# Changing a minibinder for a DUF1877 protein

The target is a DUF1877 domain-containing protein from Actinomycetes.

Target sequence: MLMGMIWVGYRRDDLTARQILEDPEQLDELLDSDDDENSVDIDKAWHALHWLLNDNGHPTDDSLSETIFGGESIGEDLGYGPGRLLPADRVRAVARALGQIELNSLRTRMDARAMESAEIYPMIWDEDDVFDSYLAPAYDRLRRFYTAAAAANQAVIQTIC

Starting binder: SLRETFKEVLGENPTRSQKRSEKYVIRKVENGEKISEQELRRWFIDLREENLEYIIKKVKELQ

This is the structural model for those sequences.
């Protein structure tokens, strides 16, 4: 894949999110918006964070699996699947699950060879300092985003394109 | 200018990542914020190396 795909989440109340689900052209407007207050951009960290949260022997918790890829499909494929709507009750569960994760536990799961073998996009995981300079800040932004959405009883629209 | 540099490098149909990254670079430069070479390489990972090196050079000249 030569395209650089980024994960951006948008927090909205359930009613607004439902309207987008029912009229997917509204997602195009969201993707074009400059809404820094109610969005989070974790760049290309999405695949690695999903792997660290779920695939490396983590206890069973469906909420962690929904952090990056969760919820109901919105319209057509954007490049790496459709946008997805995670409703407010599932957002609260994700926020609670993320709140129990210590950053150092993710650091100890970091394994460049294992991530290369699992083909974790975009294959930069052997770079010096990549956890502390790239993954940890992205994780912190993502966790704070889910905390804020949960506190406001909001849904999250997840996009990768 | 930096906008002209991006027009030259990204062409007519930049990806979502490239459009977002251009916006971040321009905003940071205009605000006097520094951008590391490593950040630029990660943001524009899907650019050809010669184009990426050109962007890095131009950003460094403005810092």
């Amino acid at each position: 894949m030569l395209m650089g795909m980024i994960w951006v989440g948008y927090r909205r109340d359930d009613l607004t999110a439902r309207q987008i689900l029912e009229d997917p052209e509204q997602l195009d407007e969201l993707l074009d918006s400059d809404d820094d207050e109610n969005s989070v951009d974790i760049d290309k960290a999405w695949h690695a964070l999903h792997w660290l949260l779920n695939d490396n022997g983590h206890p069973t918790d469906d909420s962690l699996s929904e952090t990056i890829f969760g919820g109901e499909s919105i319209g057509e494929d954007l490049g790496y699947g459709p946008g997805r709507l995670l409703p407010a009750d599932r957002v609260r569960a994700v926020a609670r699950a993320l709140g129990q994760i210590e950053l150092n536990s993710l650091r100890t799961r970091m394994d460049a060879r294992a991530m290369e073998s699992a083909e974790i996009y975009p294959m930069i995981w052997d770079e010096d300092d990549v956890f502390d300079s790239y993954l940890a800040p992205a994780y912190d932004r993502l966790r704070r985003f889910y905390t804020a959405a949960a506190a406001a009883n909001q849904a999250v629209i997840q996009t990768i394109c | 200018s930096l906008r002209e540099t991006f027009k030259e490098v990204l062409g007519e149909n930049p990806t979502r990542s490239q459009k977002r990254s251009e916006k971040y670079v321009i905003r940071k430069v205009e605000n006097g914020e520094k951008i590391s070479e490593q950040e630029l390489r990660r943001w524009f990972i899907d650019l050809r190396e010669e184009n990426l090196e050109y962007i890095i050079k131009k950003v460094k000249e403005l810092q």

Every structure and binding outcome here comes from computation rather than experiment.

## R20L, K23Y, W43F and I45V

What happens when the starting binder takes R20L, K23Y, W43F and I45V?

Prediction: The variant ranks far lower, with no reliable placement on the target. The changes in helix 2 remove salt bridges from R20 to target D41 and D43, and from K23 to target D34. Losing positive charge beside this acidic surface is a plausible cause, though the other changes may contribute.

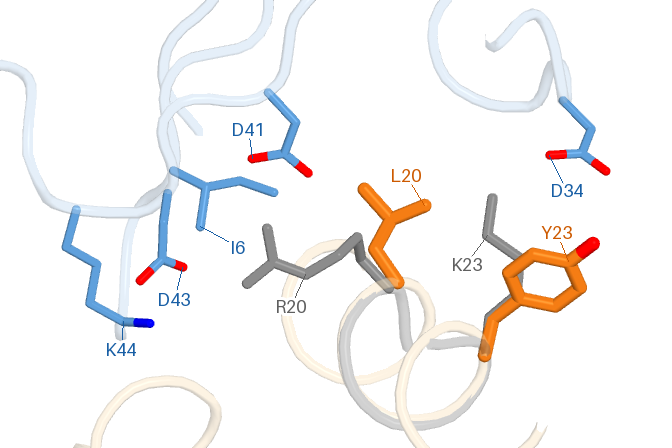
R20L and K23Y overlaid on the earlier pose near target D34, D41 and D43, with old side chains gray, new ones orange and target residues blue. Each close-up shows one of several predicted models, with close polar atoms joined by dashes; only those that persist from model to model count as bonds in the text.

## R42I

How does R42I, in helix 3, fare?

Prediction: It is predicted to improve binding and becomes the working design. Isoleucine gives up arginine's salt bridge to target E127 and hydrogen bond to S133, but still rests against I124 and Y134 and keeps the backbone hydrogen bond to K44. Binder Q38 now bonds to target S133. A compact hydrophobic side chain seems to suit this patch.

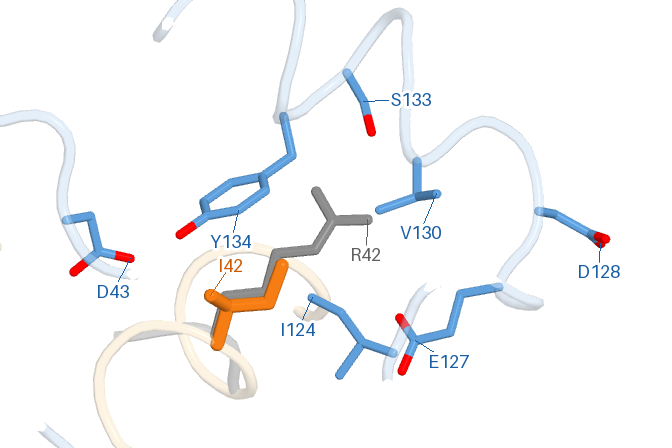
R42I beside target I124, E127, S133 and Y134.

## R16Q and I42V

What follows from pairing R16Q with I42V?

Prediction: This variant is expected to be a much weaker binder. In helix 2, R16 lies against target I6, V8 and C161 and hydrogen-bonds to Y10, T159 and the I6 backbone. Both replacements are shorter and may fall short of their partners, but no dependable pose emerges to show this.

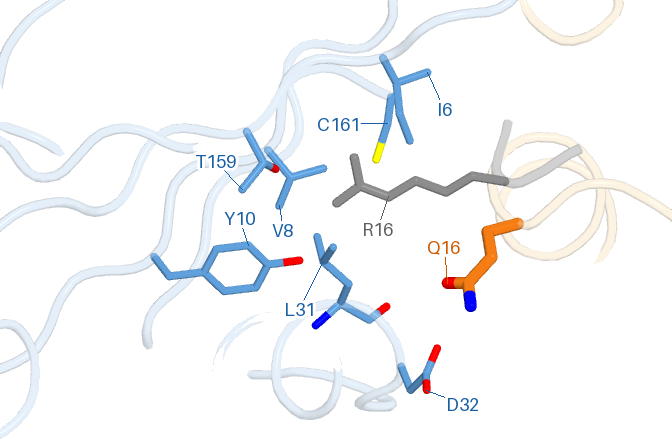
R16Q overlaid on the earlier pose near target I6, V8, Y10 and C161.

## R20Y, K23L, Y24L and D46N

Where do R20Y, K23L, Y24L and D46N take the design?

Prediction: It ranks far worse, and its position on the target becomes uncertain. The salt bridges of binder R20 and K23 cannot form, and leucine lacks the hydroxyl that Y24 offers target D41. Binder D46, against target M3, also loses its charge. Any of these could matter.

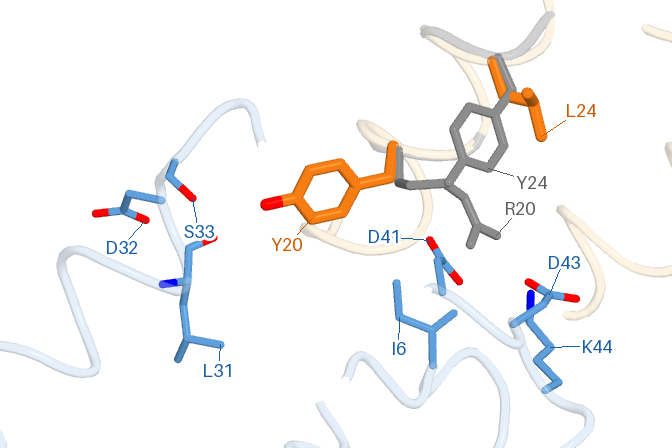
R20Y and Y24L overlaid on the earlier pose near target I6, D41 and D43.

## S17A, W43L, I55V and Q63N

What is the combined effect of S17A, W43L, I55V and Q63N?

Prediction: They are predicted to impair binding. In helix 2, A17 touches target I6 but loses serine's hydrogen bonds to K44 and the G4 backbone, a likely cost. Binder R20 also loses its salt bridge to target D43. Binder L43 keeps the backbone bond to target K44, while positions 55 and 63 make no lasting contact.

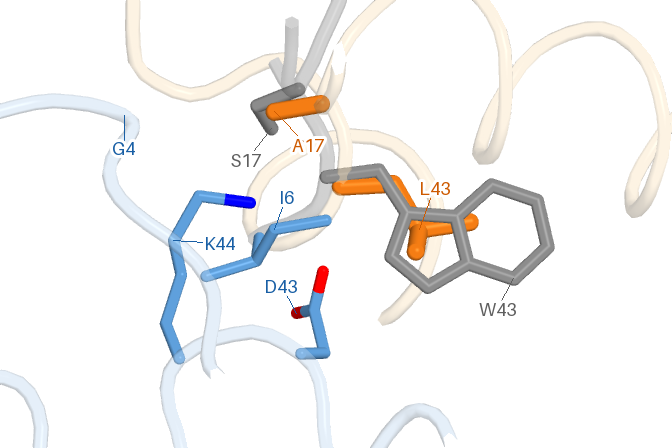
S17A and W43L beside target G4, I6, D43 and K44.

## S17Q and I45L

How do S17Q and I45L compare with the working design?

Prediction: The pair ranks far lower. Glutamine meets target I6 without reproducing serine's hydrogen bonds, and loop residue L45 keeps target K44 and P122 but loses M3. The binder shifts, pulling its R16 off target I6 and V8. Position 17 may need a small hydrogen-bonding group, although neither change is tested alone.

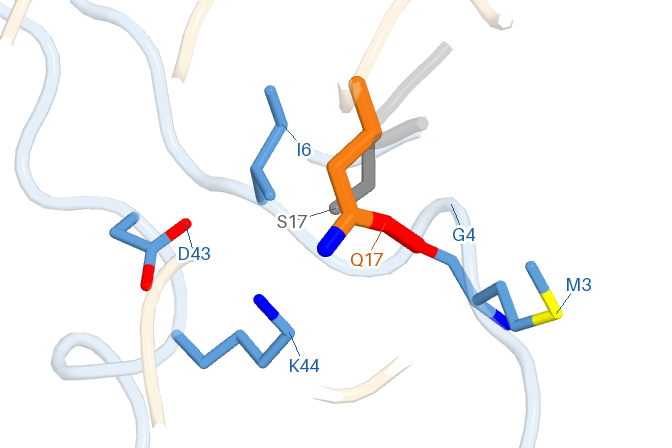
S17Q beside target G4, I6 and K44.

## R16Q and R20Q

What if glutamine replaces two arginines, through R16Q and R20Q?

Prediction: The variant is predicted to bind far worse, and no convincing complex forms. Glutamine can hydrogen-bond, but it is shorter and cannot make R20's salt bridges to target D41 and D43. Polarity alone appears insufficient at one or both positions.

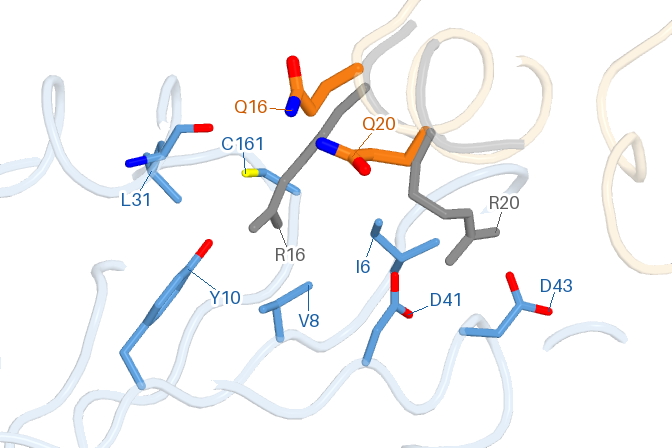
R16Q and R20Q overlaid on the earlier pose near target Y10, D41 and D43.

## D46N

What does the loop change D46N do by itself?

Prediction: It ranks far worse, leaving no trustworthy pose. Asparagine is close to aspartate in size but neutral. D46 only leans on target M3, so its contacts do not explain the result. This change alone could account for the fall of the earlier variant containing it.

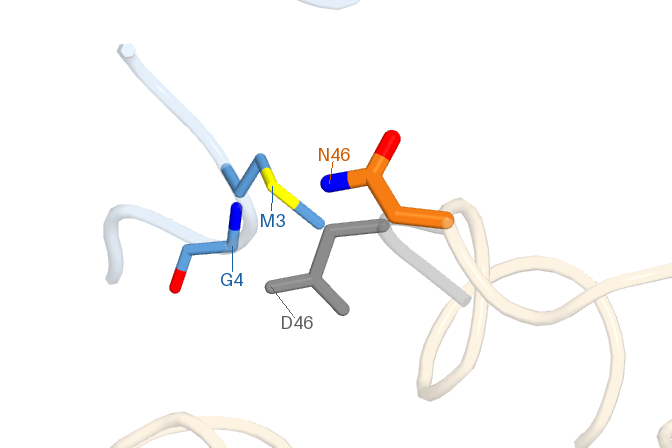
D46N beside target M3 and G4.

## R16T and I42E

How does the design respond to R16T with I42E?

Prediction: A much weaker binder is expected, and its placement is unresolved. Threonine probably cannot span R16's site between target I6, Y10 and C161. Glutamate brings a charge to where isoleucine meets hydrophobic target I124 and Y134. The two effects cannot be separated.

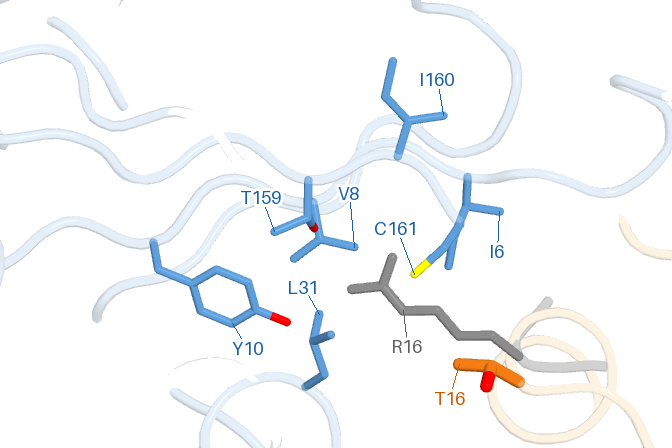
R16T overlaid on the earlier pose near target I6, Y10, T159 and C161.

## Y24K and L47V

What comes of Y24K in helix 2 together with L47V in a loop?

Prediction: The variant ranks higher, and both changes join R42I in the working design. Tyrosine's hydrogen bond to target D41 gives way to lysine's salt bridges with D41 and D43. The pose shifts, and binder R16 leaves target I6 and V8 for L31 and a salt bridge with D32. Charge pairing is the likelier explanation, since position 47 has no persistent target contact, but L47V could act indirectly.

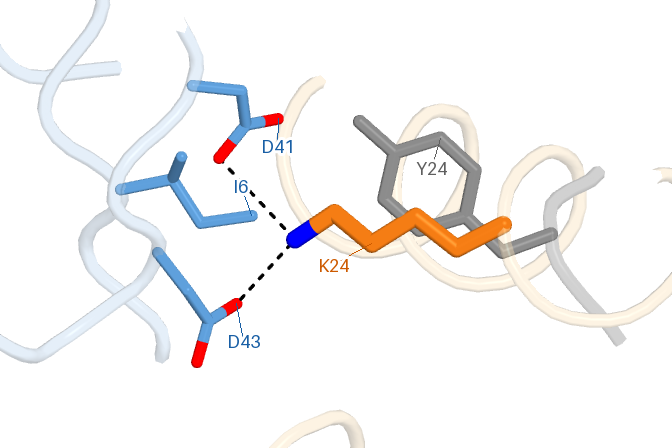
Y24K beside target I6, D41 and D43.

## W43Q

Does W43Q, in helix 3, alter the ranking?

Prediction: It ranks about the same and is not kept. A backbone hydrogen bond to target K44 is exchanged for a hydrogen bond to target D43. The trade seems even, suggesting that tryptophan's large ring adds little here.

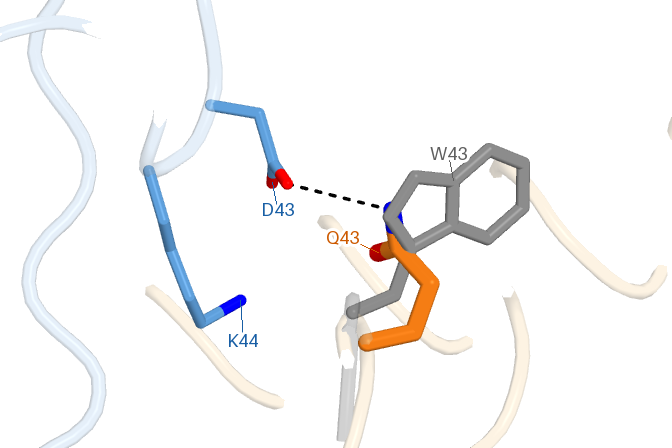
W43Q beside target D43 and K44.

## I45F

What happens when I45F puts an aromatic ring in the loop?

Prediction: Binding is predicted to be worse. Phenylalanine touches target L2, K44 and P122, just as isoleucine now does, so the contacts leave the drop unexplained. The ring may simply fit less well.

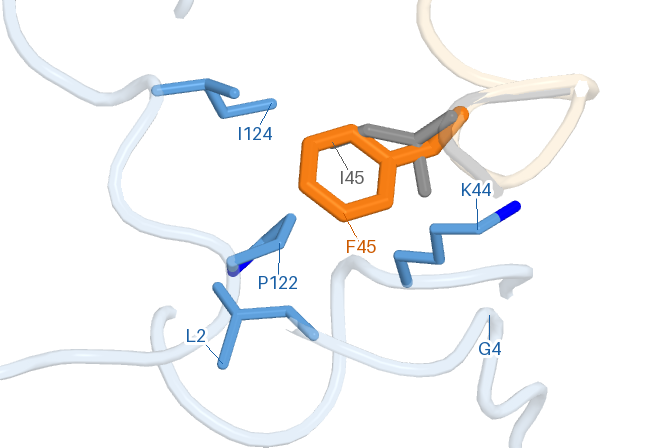
I45F beside target L2, K44 and P122.

## E50K

How much does the charge reversal E50K, in helix 4, matter?

Prediction: The ranking is essentially unchanged, and E50 stays. Neither side chain holds a contact with the target, which suggests that added positive charge does little without an acidic partner in reach.

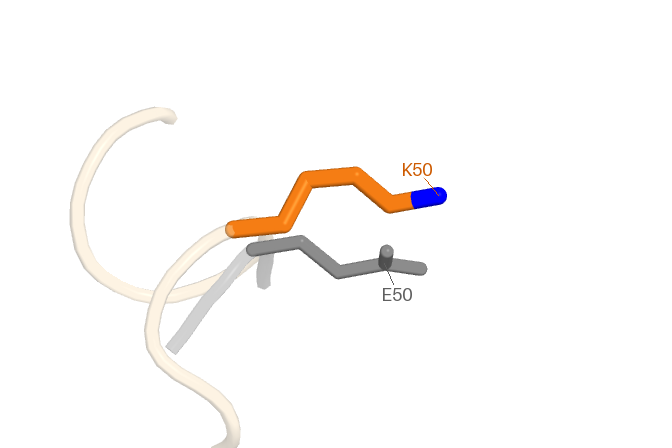
E50K, with no target residue near enough to draw.

## I35V, Q38R, W43Q and I55V

Where does a variant with I35V, Q38R, W43Q and I55V land?

Prediction: It is expected to be a stronger binder, and all four changes enter the working design. In helix 3, R38 keeps glutamine's hydrogen bonds to target S133 and the D128 backbone but loses the bond to E127. Binder Q43 again bonds to target D43, and positions 35 and 55 have no stable contact. W43Q alone makes little difference, so the gain presumably involves the others. Arginine may suit the acidic target loop from E127 to D129, though no salt bridge appears.

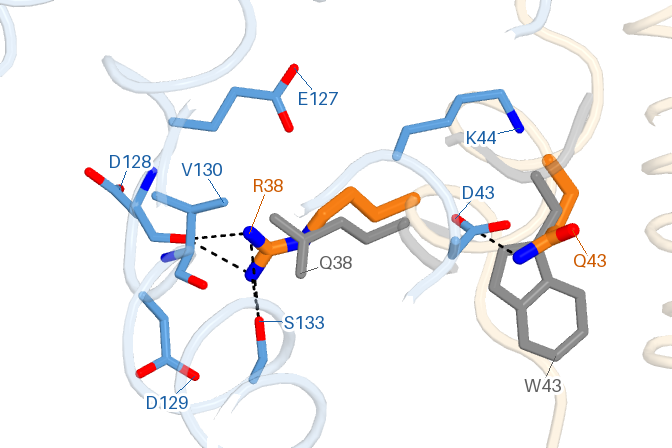
Q38R and W43Q beside target D43, E127, D128 and S133.

## S21R

What does S21R do in helix 2?

Prediction: It is predicted to impair binding greatly. Serine only grazes target I6 and K44, and arginine merely brushes D43 and K44. Binder R16 loses target D28 and C161, and binder R20 loses its bond to the target S33 backbone. New contacts from binder R27 to target D36 and binder I45 to target M3 do not compensate. The added bulk may unsettle the helix's seating.

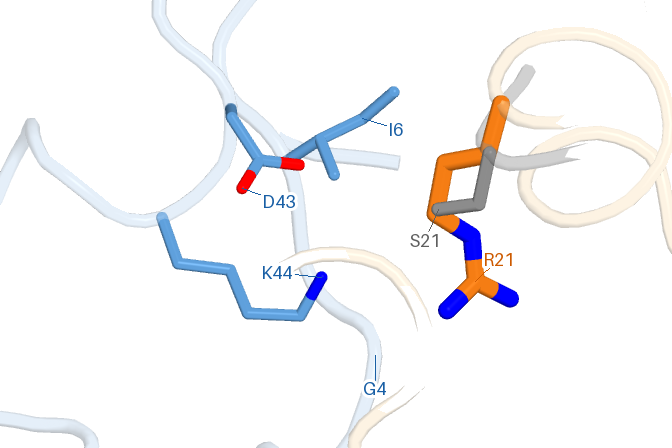
S21R beside target I6, D43 and K44.

## S17D, K24F, I42D and I45T

How do S17D, K24F, I42D and I45T fare together?

Prediction: The variant ranks far lower and adopts a different pose. D17 loses serine's hold on target G4 and I6, and F24 lies against target D41 and D43 without salt bridges. D42 leaves target I124 and Y134, pairing with K44 but approaching the like charge of D43. T45 trades target L2, K44 and P122 for M3. Lost charge pairing and lost hydrophobic contact probably both contribute.

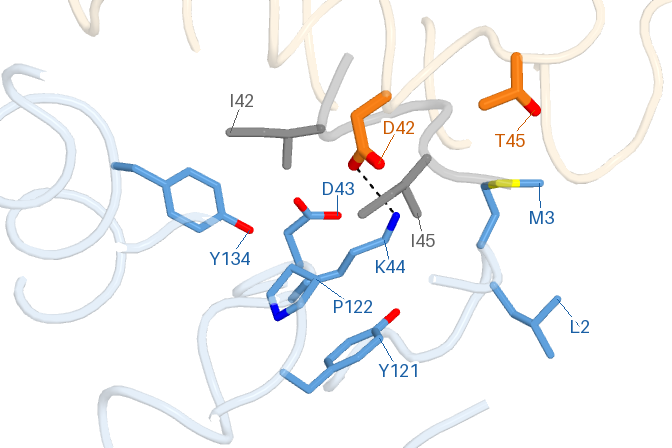
I42D and I45T beside target M3, D43, K44 and Y134.

## The resulting design

The best design carries Y24K, I35V, Q38R, R42I, W43Q, L47V and I55V. It ranks far higher than the start, and its interface is predicted with confidence.

Final binder: SLRETFKEVLGENPTRSQKRSEKKVIRKVENGEKVSERELRIQFIDVREENLEYVIKKVKELQ

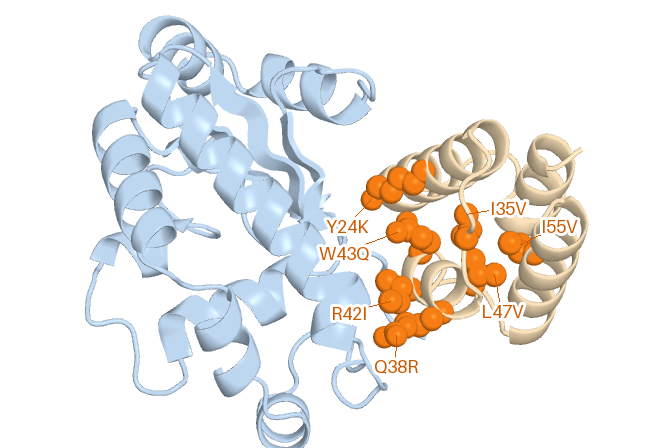
The whole final complex, with the target pale blue, the binder pale orange and side chains that differ from the start as orange spheres.

## What this target wants

The predictions favor long, positive side chains along binder helix 2. R16 pairs with target D28 and D32, R20 with target D41, K23 with target D34, and K24 with target D41 and D43. Among them, small S17 hydrogen-bonds to the target G4 backbone. These preferences are inferred from combined changes.

Elsewhere on the binder, they favor isoleucine at 42, against target I124 and Y134, and at 45, against target L2, K44 and P122. Hydrogen-bonding R38 and Q43 complete the interface, although position 43 also accepts tryptophan.

They argue against stripping positive charge from helix 2, putting an acid at 42, placing arginine at 21 or phenylalanine at 45, and exchanging D46 for asparagine.